Interface variants of a minibinder against a pentapeptide repeat protein

The target is a pentapeptide repeat-containing protein from Bacillota.

Target sequence: MDIYIQLKKYTDYSLGLSNEKSKLFYEDTSLNNIIFTNYDLNNSSFLEVNFIECDFSQVYMSGASLCGSTFEECIFKDNVYKKGNSDHAIFKNSNFEGIDAFRTSFYECTFSELTIIDSDMRNCSFSDATFSNVIFKNVNFDSSSFNSSVFKNVKFIDCSFEKLRFNDAIGIESVDFENTNIIIDGETKRYQGNEIKNYF

Starting minibinder sequence: MKITEEEKKKILEILDELKKKGLLDKFVELVQKGDAEAYNKFKSKGKLVNRVHSKIKVLFGMGNDDLPFLKEVVTQALQ

Predicted structure:
Amino acid sequence: MDIYIQLKKYTDYSLGLSNEKSKLFYEDTSLNNIIFTNYDLNNSSFLEVNFIECDFSQVYMSGASLCGSTFEECIFKDNVYKKGNSDHAIFKNSNFEGIDAFRTSFYECTFSELTIIDSDMRNCSFSDATFSNVIFKNVNFDSSSFNSSVFKNVKFIDCSFEKLRFNDAIGIESVDFENTNIIIDGETKRYQGNEIKNYF
Amino acid sequence: MKITEEEKKKILEILDELKKKGLLDKFVELVQKGDAEAYNKFKSKGKLVNRVHSKIKVLFGMGNDDLPFLKEVVTQALQ
């Protein structure tokens, strides 16, 4: 079945352009080289789907569930992904730019070989996640958690934390922080390198 | 809101996945309690509960944080 026919039907229904009720749901499959741009993915579900070389640029996908899915060489640019569920997902070679991920869960995710930049990731859970060869740049992590996460070759540049939460994190001593803000009692302070770790 | 007989049948089929793994009673308990924090911890620990939640949400086009709606439709399906 042609996914673009389903994407159009769901988008038309979601935007009120059609009264024909539609659902967007995939599980236990692979989707290769799909361009999701110009489609609405709000409240959709892609469960344990392997996305390979897919383009999610400018997609509205708030409330979507990507639980257990894998993303390899995908593009995420200018997305709105609020209140999403990416629990147990794997992101590999899949850069993020300009993402609004407010209140999204990345519980037990794996992030590898990628950069996340210019993004709003407030109130997110990265608990029990694994990060390998990852750079965060200009990302707001206020009220987010990295508790019990694993870090290997990770750098935070120009990022922000309301409170730095890395309880029981593994590999945190190797994380590189550059120009990263911590908010303590409503006051913003900037730190470089290991000095931010005094607030763990 | 009332669910249709077709929707009820589909929900019960989805919930049977939990029953086969011995998770249905706990799922129903937490959903009917309506304690979002407790339910979300239970849902996030296991892929199966997360999948069941997502399958039901798709039937009704609801978001991930819509526990009151989930409680309503699950309760009706089990009546």
């Amino acid at each position: 079945m042609d996914i673009y026919i389903q994407l159009k039907k769901y988008t038309d229904y979601s935007l009120g352009l059609s009264n024909e009720k539609s659902k967007l749901f995939y599980e236990d499959t692979s989707l290769n080289n799909i361009i999701f741009t110009n489609y609405d993915l709000n409240n959709s579900s892609f469960l344990e789907v392997n996305f390979i070389e897919c383009d999610f640029s400018q997609v509205y996908m708030s409330g979507a569930s990507l639980c257990g899915s894998t993303f390899e060489e995908c593009i995420f640019k200018d997305n709105v992904y609020k209140k999403g569920n990416s629990d147990h997902a794997i992101f590999k070679n899949s850069n993020f730019e300009g993402i609004d991920a407010f209140r999204t869960s990345f519980y037990e995710c794996t992030f590898s070989e990628l950069t996340i930049i210019d993004s709003d990731m407030r109130n997110c859970s990265f608990s029990d996640a694994t990060f390998s060869n990852v750079i965060f740049k200009n990302v707001n992590f206020d009220s987010s958690s990295f508790n019990s996460s694993v870090f290997k070759n990770v750098k935070f540049i120009d990022c922000s934390f309301e409170k730095l939460r890395f309880n029981d994190a593994i590999g945190i001593e190797s994380v590189d922080f550059e120009n990263t803000n911590i908010i303590i009692d409503g006051e913003t302070k900037r730190y470089q390198g290991n000095e931010i770790k005094n607030y763990f | 809101m009332k669910i249709t007989e077709e929707e009820k049948k589909k929900i019960l089929e989805i919930l049977d996945e939990l029953k086969k793994k011995g998770l249905l009673d706990k799922f129903v308990e937490l959903v009917q309690k309506g304690d979002a924090e407790a339910y979300n911890k239970f849902k996030s620990k296991g892929k199966l509960v997360n999948r069941v939640h997502s399958k039901i949400k798709v039937l009704f086009g609801m978001g991930n944080d819509d526990l009151p709606f989930l409680k309503e439709v699950v309760t009706q399906a089990l009546q």

All structures and changes in binding described here are predictions of a computational model, not experimental observations.

1. K47Y changes a lysine in binder helix 4 that rests against target H88. The modelled interface deteriorates sharply relative to the parent, meaning the best design so far. The variant has no reliable placement on the target, possibly because a large, rigid ring does not fit here.

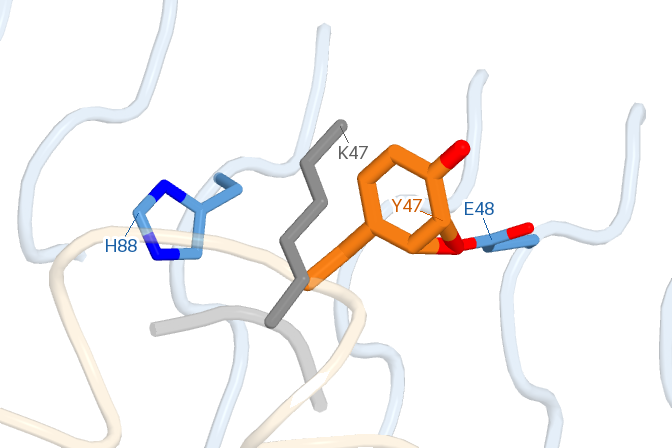
K47Y with target E48 and H88, showing the old side chain in gray, the new one in orange and target residues in blue. In every panel, a dashed line is a polar contact in that particular model; the discussion ignores those that don't recur across predictions.

2. S54Y replaces a helix 4 serine that contacts target L47 and hydrogen-bonds to target S65. The predicted loss is large. No bound arrangement emerges with confidence, which suggests that a site suited to a small hydroxyl cannot hold tyrosine.

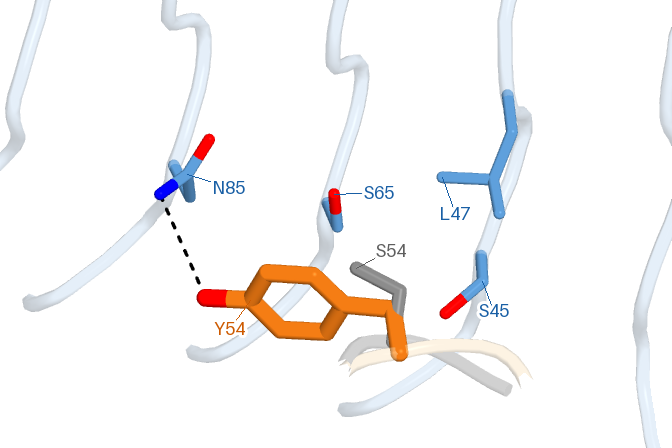
S54Y with target S45, L47, S65 and N85.

3. S54H puts histidine in place of the same serine, next to target L47 and S65. This variant is far inferior by the score, and its position on the target is uncertain. Histidine can form hydrogen bonds, but that probably does not make up for its bulk.

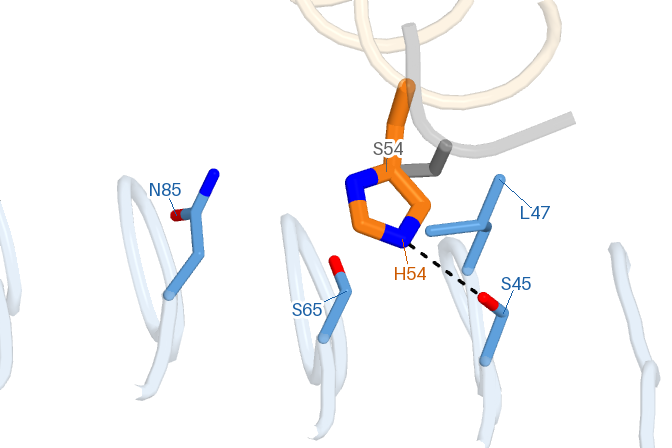
S54H with target S45, L47, S65 and N85.

4. N64H alters a binder loop asparagine that hydrogen-bonds to the backbone of target G63, A64 and K83. The change is expected to hurt. The model yields no dependable complex; a stiff ring may adapt poorly to this stretch of backbone.

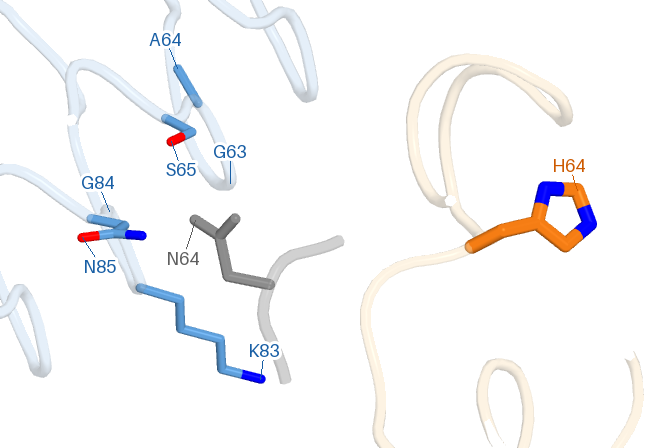
N64H, overlaid on the parent's pose, with target G63, A64, K83 and N85.

5. S54W exchanges the serine bonded to target S65 for tryptophan. It is predicted to be very harmful, and the binding mode is unresolved. Together with tyrosine and histidine, this points to a lack of room for rings at binder position 54.

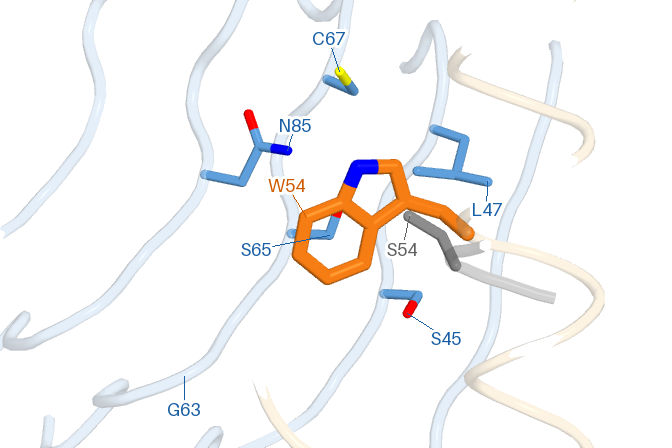
S54W with target S45, L47, S65 and C67.

6. L59I changes a helix 4 leucine that only grazes target K23. The change is predicted to be harmless but offers no advantage, so it is not kept. Binder I59 makes a backbone hydrogen bond to target K23, while binder V58 loses contact with target S45. These small shifts may offset each other.

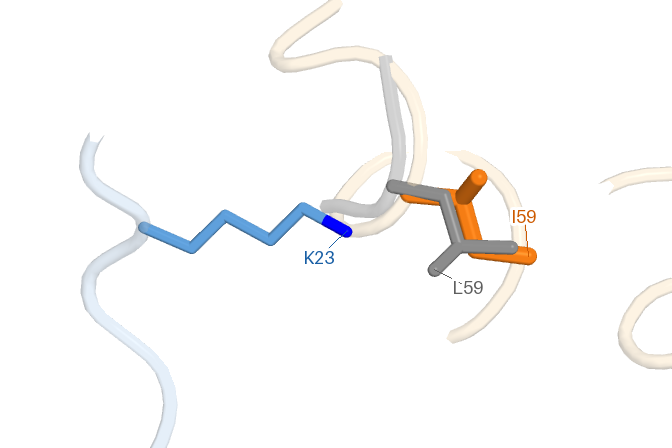
L59I with target K23.

7. K55H replaces a helix 4 lysine that lies against target F25 and forms a salt bridge with target E27. The variant is about level by the score, and the parent stays. Histidine keeps the F25 contact and hydrogen-bonds to E27, so a polar partner seems able to stand in for the salt bridge.

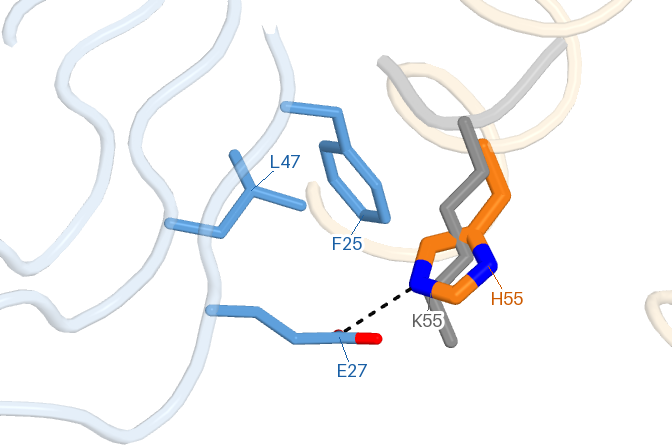
K55H with target F25, E27 and L47.

8. N64E substitutes glutamate for the loop asparagine bonded to the backbone of target G63, A64 and K83. The modelled interface holds roughly steady, and the parent is retained. Binder E64 bonds backbone to backbone with target G63, touches target S65 and hydrogen-bonds to target N85. The flexible side chain may thereby make up for lost contacts, including those of binder K57 with target G63 and binder V58 with target S45.

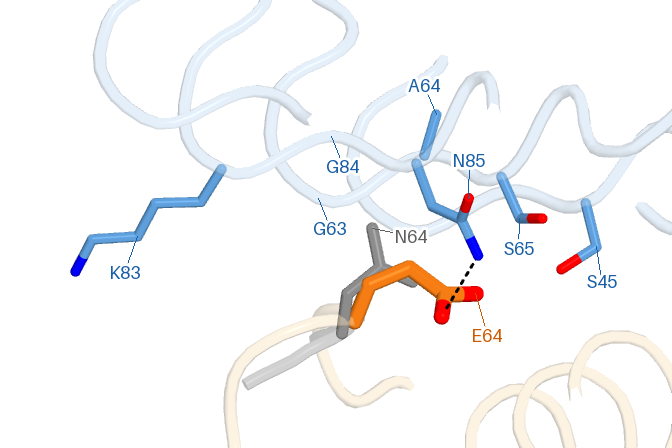
N64E with target G63, A64, S65, K83 and N85.

9. N50D changes a helix 4 asparagine that sits against target C67 and hydrogen-bonds to target N85 and D87. The result is a predicted loss, with no trustworthy bound structure. Aspartate has a similar shape but lacks the amide's hydrogen-bond donor, and its charge probably clashes with that of D87.

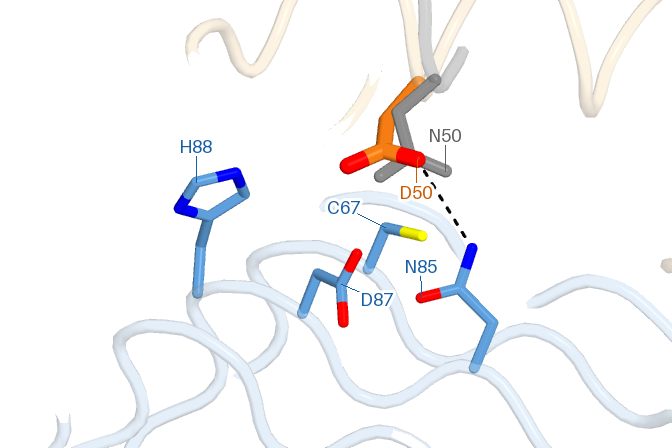
N50D with target C67, N85, D87 and H88.

10. D65L replaces a binder loop aspartate in contact with target K83. The variant is inferior by the score and cannot be placed with confidence. A hydrophobic side chain may suit this loop, and the nearby lysine, less well than an acidic one.

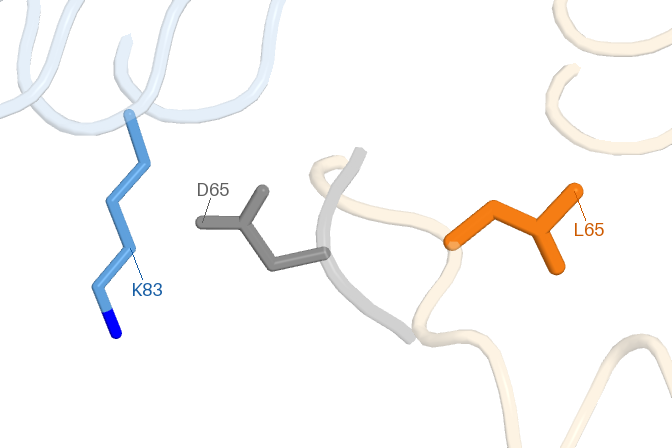
D65L, overlaid on the parent's pose, with target K83.

11. S44H changes a helix 3 serine that hydrogen-bonds to target D87, makes a backbone hydrogen bond to target H88 and touches target Y107. The modelled interface improves, and this variant becomes the parent. Histidine keeps the same partners, while binder V58 loses contact with target K23. The contacts alone do not explain the gain, though the ring may cover Y107 more fully.

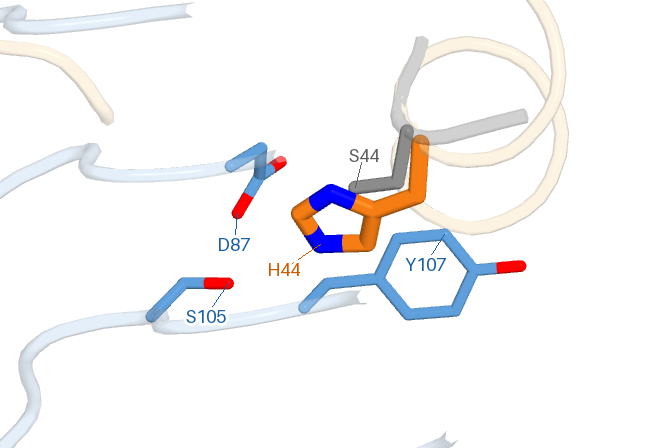
S44H with target D87, S105 and Y107.

12. K55E reverses the charge of the lysine that meets target F25 and pairs with target E27. A large loss is predicted against the new parent. Glutamate still reaches F25 but brings a negative charge close to E27, and binder G61 loses its backbone hydrogen bond to target N43. Since histidine is tolerated here, repulsion is a likelier cause than the missing salt bridge.

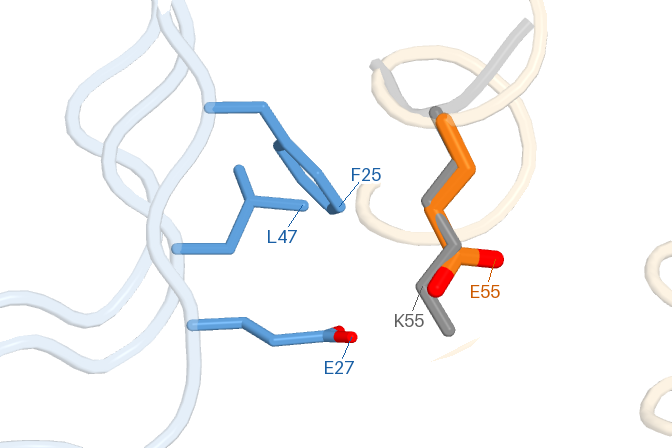
K55E with target F25, E27 and L47.

13. D65P replaces the loop aspartate, which in this parent only brushes target K83 and R103. The change is expected to hurt substantially. Proline makes no consistent target contact. Binder K57 and L59 gain contacts with target N43 and K23, respectively, but binder V58, G61 and N64 lose interactions with target S45, N43 and G63. Beyond removing the acid, as leucine does, proline probably distorts the loop.

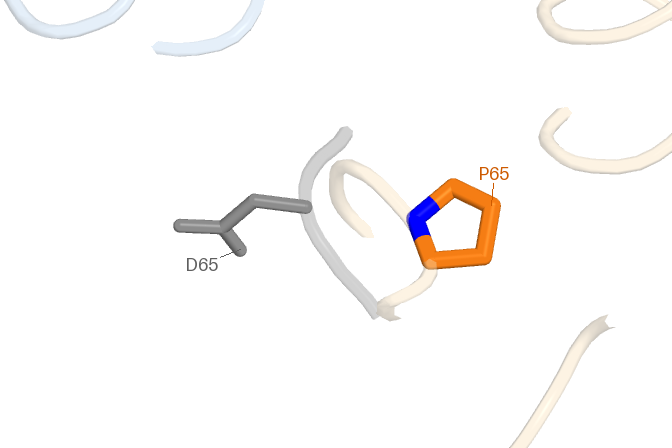
D65P, with the parent overlaid on the variant's pose and no target residue near enough to be drawn.

14. K47L puts leucine in place of the helix 4 lysine resting on target H88. The variant is superior by the score and becomes the parent, carrying S44H+K47L. Binder L47 nestles against target E48, C67, G68 and H88, and binder K43 gains a salt bridge to target D87. Leucine appears to fill a patch that lysine covers only partly and that may be too tight for tyrosine.

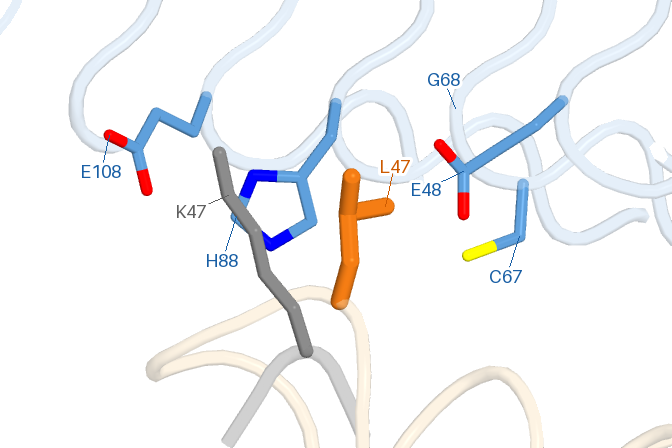
K47L with target E48, C67, G68 and H88.

15. N50H changes the asparagine that lies on target C67 and bonds to target N85 and D87. The modelled interface deteriorates severely, leaving no credible bound arrangement. With aspartate also disfavored, the site seems to need both the compact size and the hydrogen-bonding pattern of the amide.

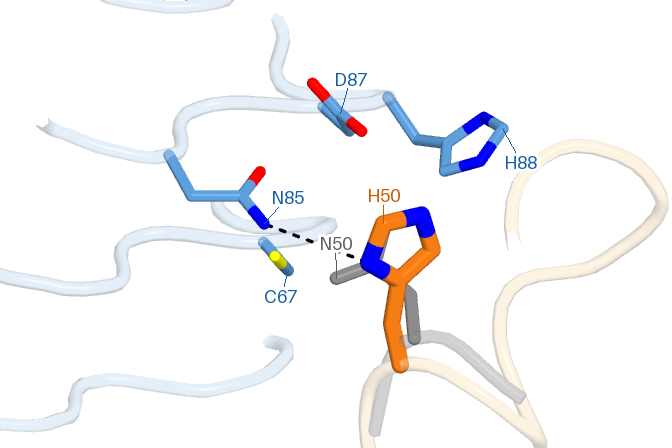
N50H with target C67, N85, D87 and H88.

16. M62N replaces a binder loop methionine in marginal contact with target N43. It is predicted to be strongly harmful. The asparagine sits more closely against N43, but binder K43 loses its salt bridge to target D87, binder K55 its contact with target L47, and binder N64 its bond to the target G63 backbone. These scattered losses suggest that methionine helps position the loop or the whole binder.

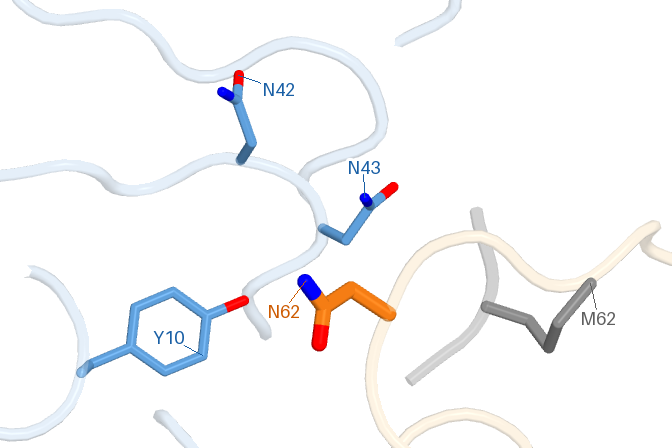
M62N with target Y10, N42 and N43.

17. G61N adds a side chain to a binder loop glycine that, in this parent, only skims target N43. The predicted gain is large, and the change is kept. Binder N61 hydrogen-bonds to the backbone of target S22, leans on target K23 and makes a backbone hydrogen bond to target N43. Binder V58 and N64 also gain contacts with target S44 and N85, respectively. The amide probably anchors the binder to a target loop that glycine cannot reach.

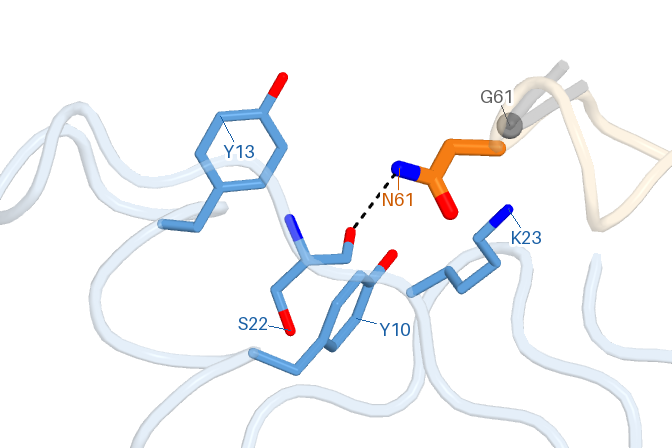
G61N with target Y10, Y13, S22 and K23.

The best design overall is S44H+K47L+G61N. It is far superior to the starting design by the score, and its interface is predicted with confidence.

Final sequence: MKITEEEKKKILEILDELKKKGLLDKFVELVQKGDAEAYNKFKHKGLLVNRVHSKIKVLFNMGNDDLPFLKEVVTQALQ

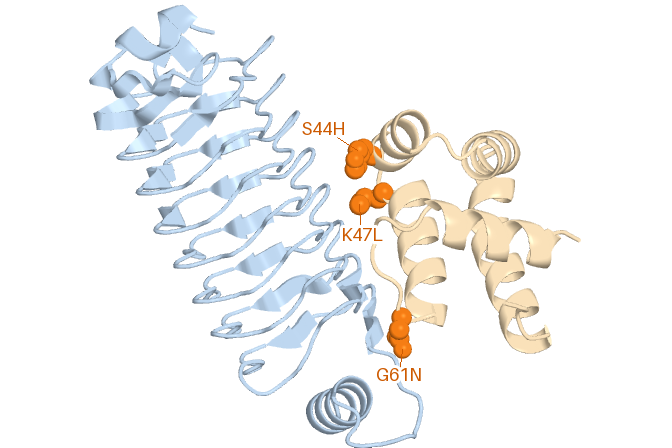
The final complex, with the target in pale blue, the binder in pale orange and the side chains changed by S44H+K47L+G61N as orange spheres.

The predictions favor a binder whose helix 4 carries most of the interface. On that helix they favor a medium-sized aliphatic residue at position 47 against target C67 and H88, asparagine at 50 for target N85 and D87, and a small serine at 54 for target S65. Position 55 suits lysine or histidine, which can both rest on target F25 and bond to target E27. Binder R51 pairs with acidic target E27, D28 and E48, binder K57 bonds to the target backbone, and binder V58 covers target F25, although no variant tests these positions.

Around that helix, the model prefers histidine at binder position 44, beside target D87 and Y107, and asparagine at 61, reaching the target S22 backbone. It accepts asparagine or glutamate at 64. The binder changes it disfavors are tyrosine at 47, rings at 50, 54 and 64, and acids at 50 and 55, which face target carboxylates. It also favors keeping binder M62 and D65, where the replacements tried bring predicted losses even though both residues have little contact with the target.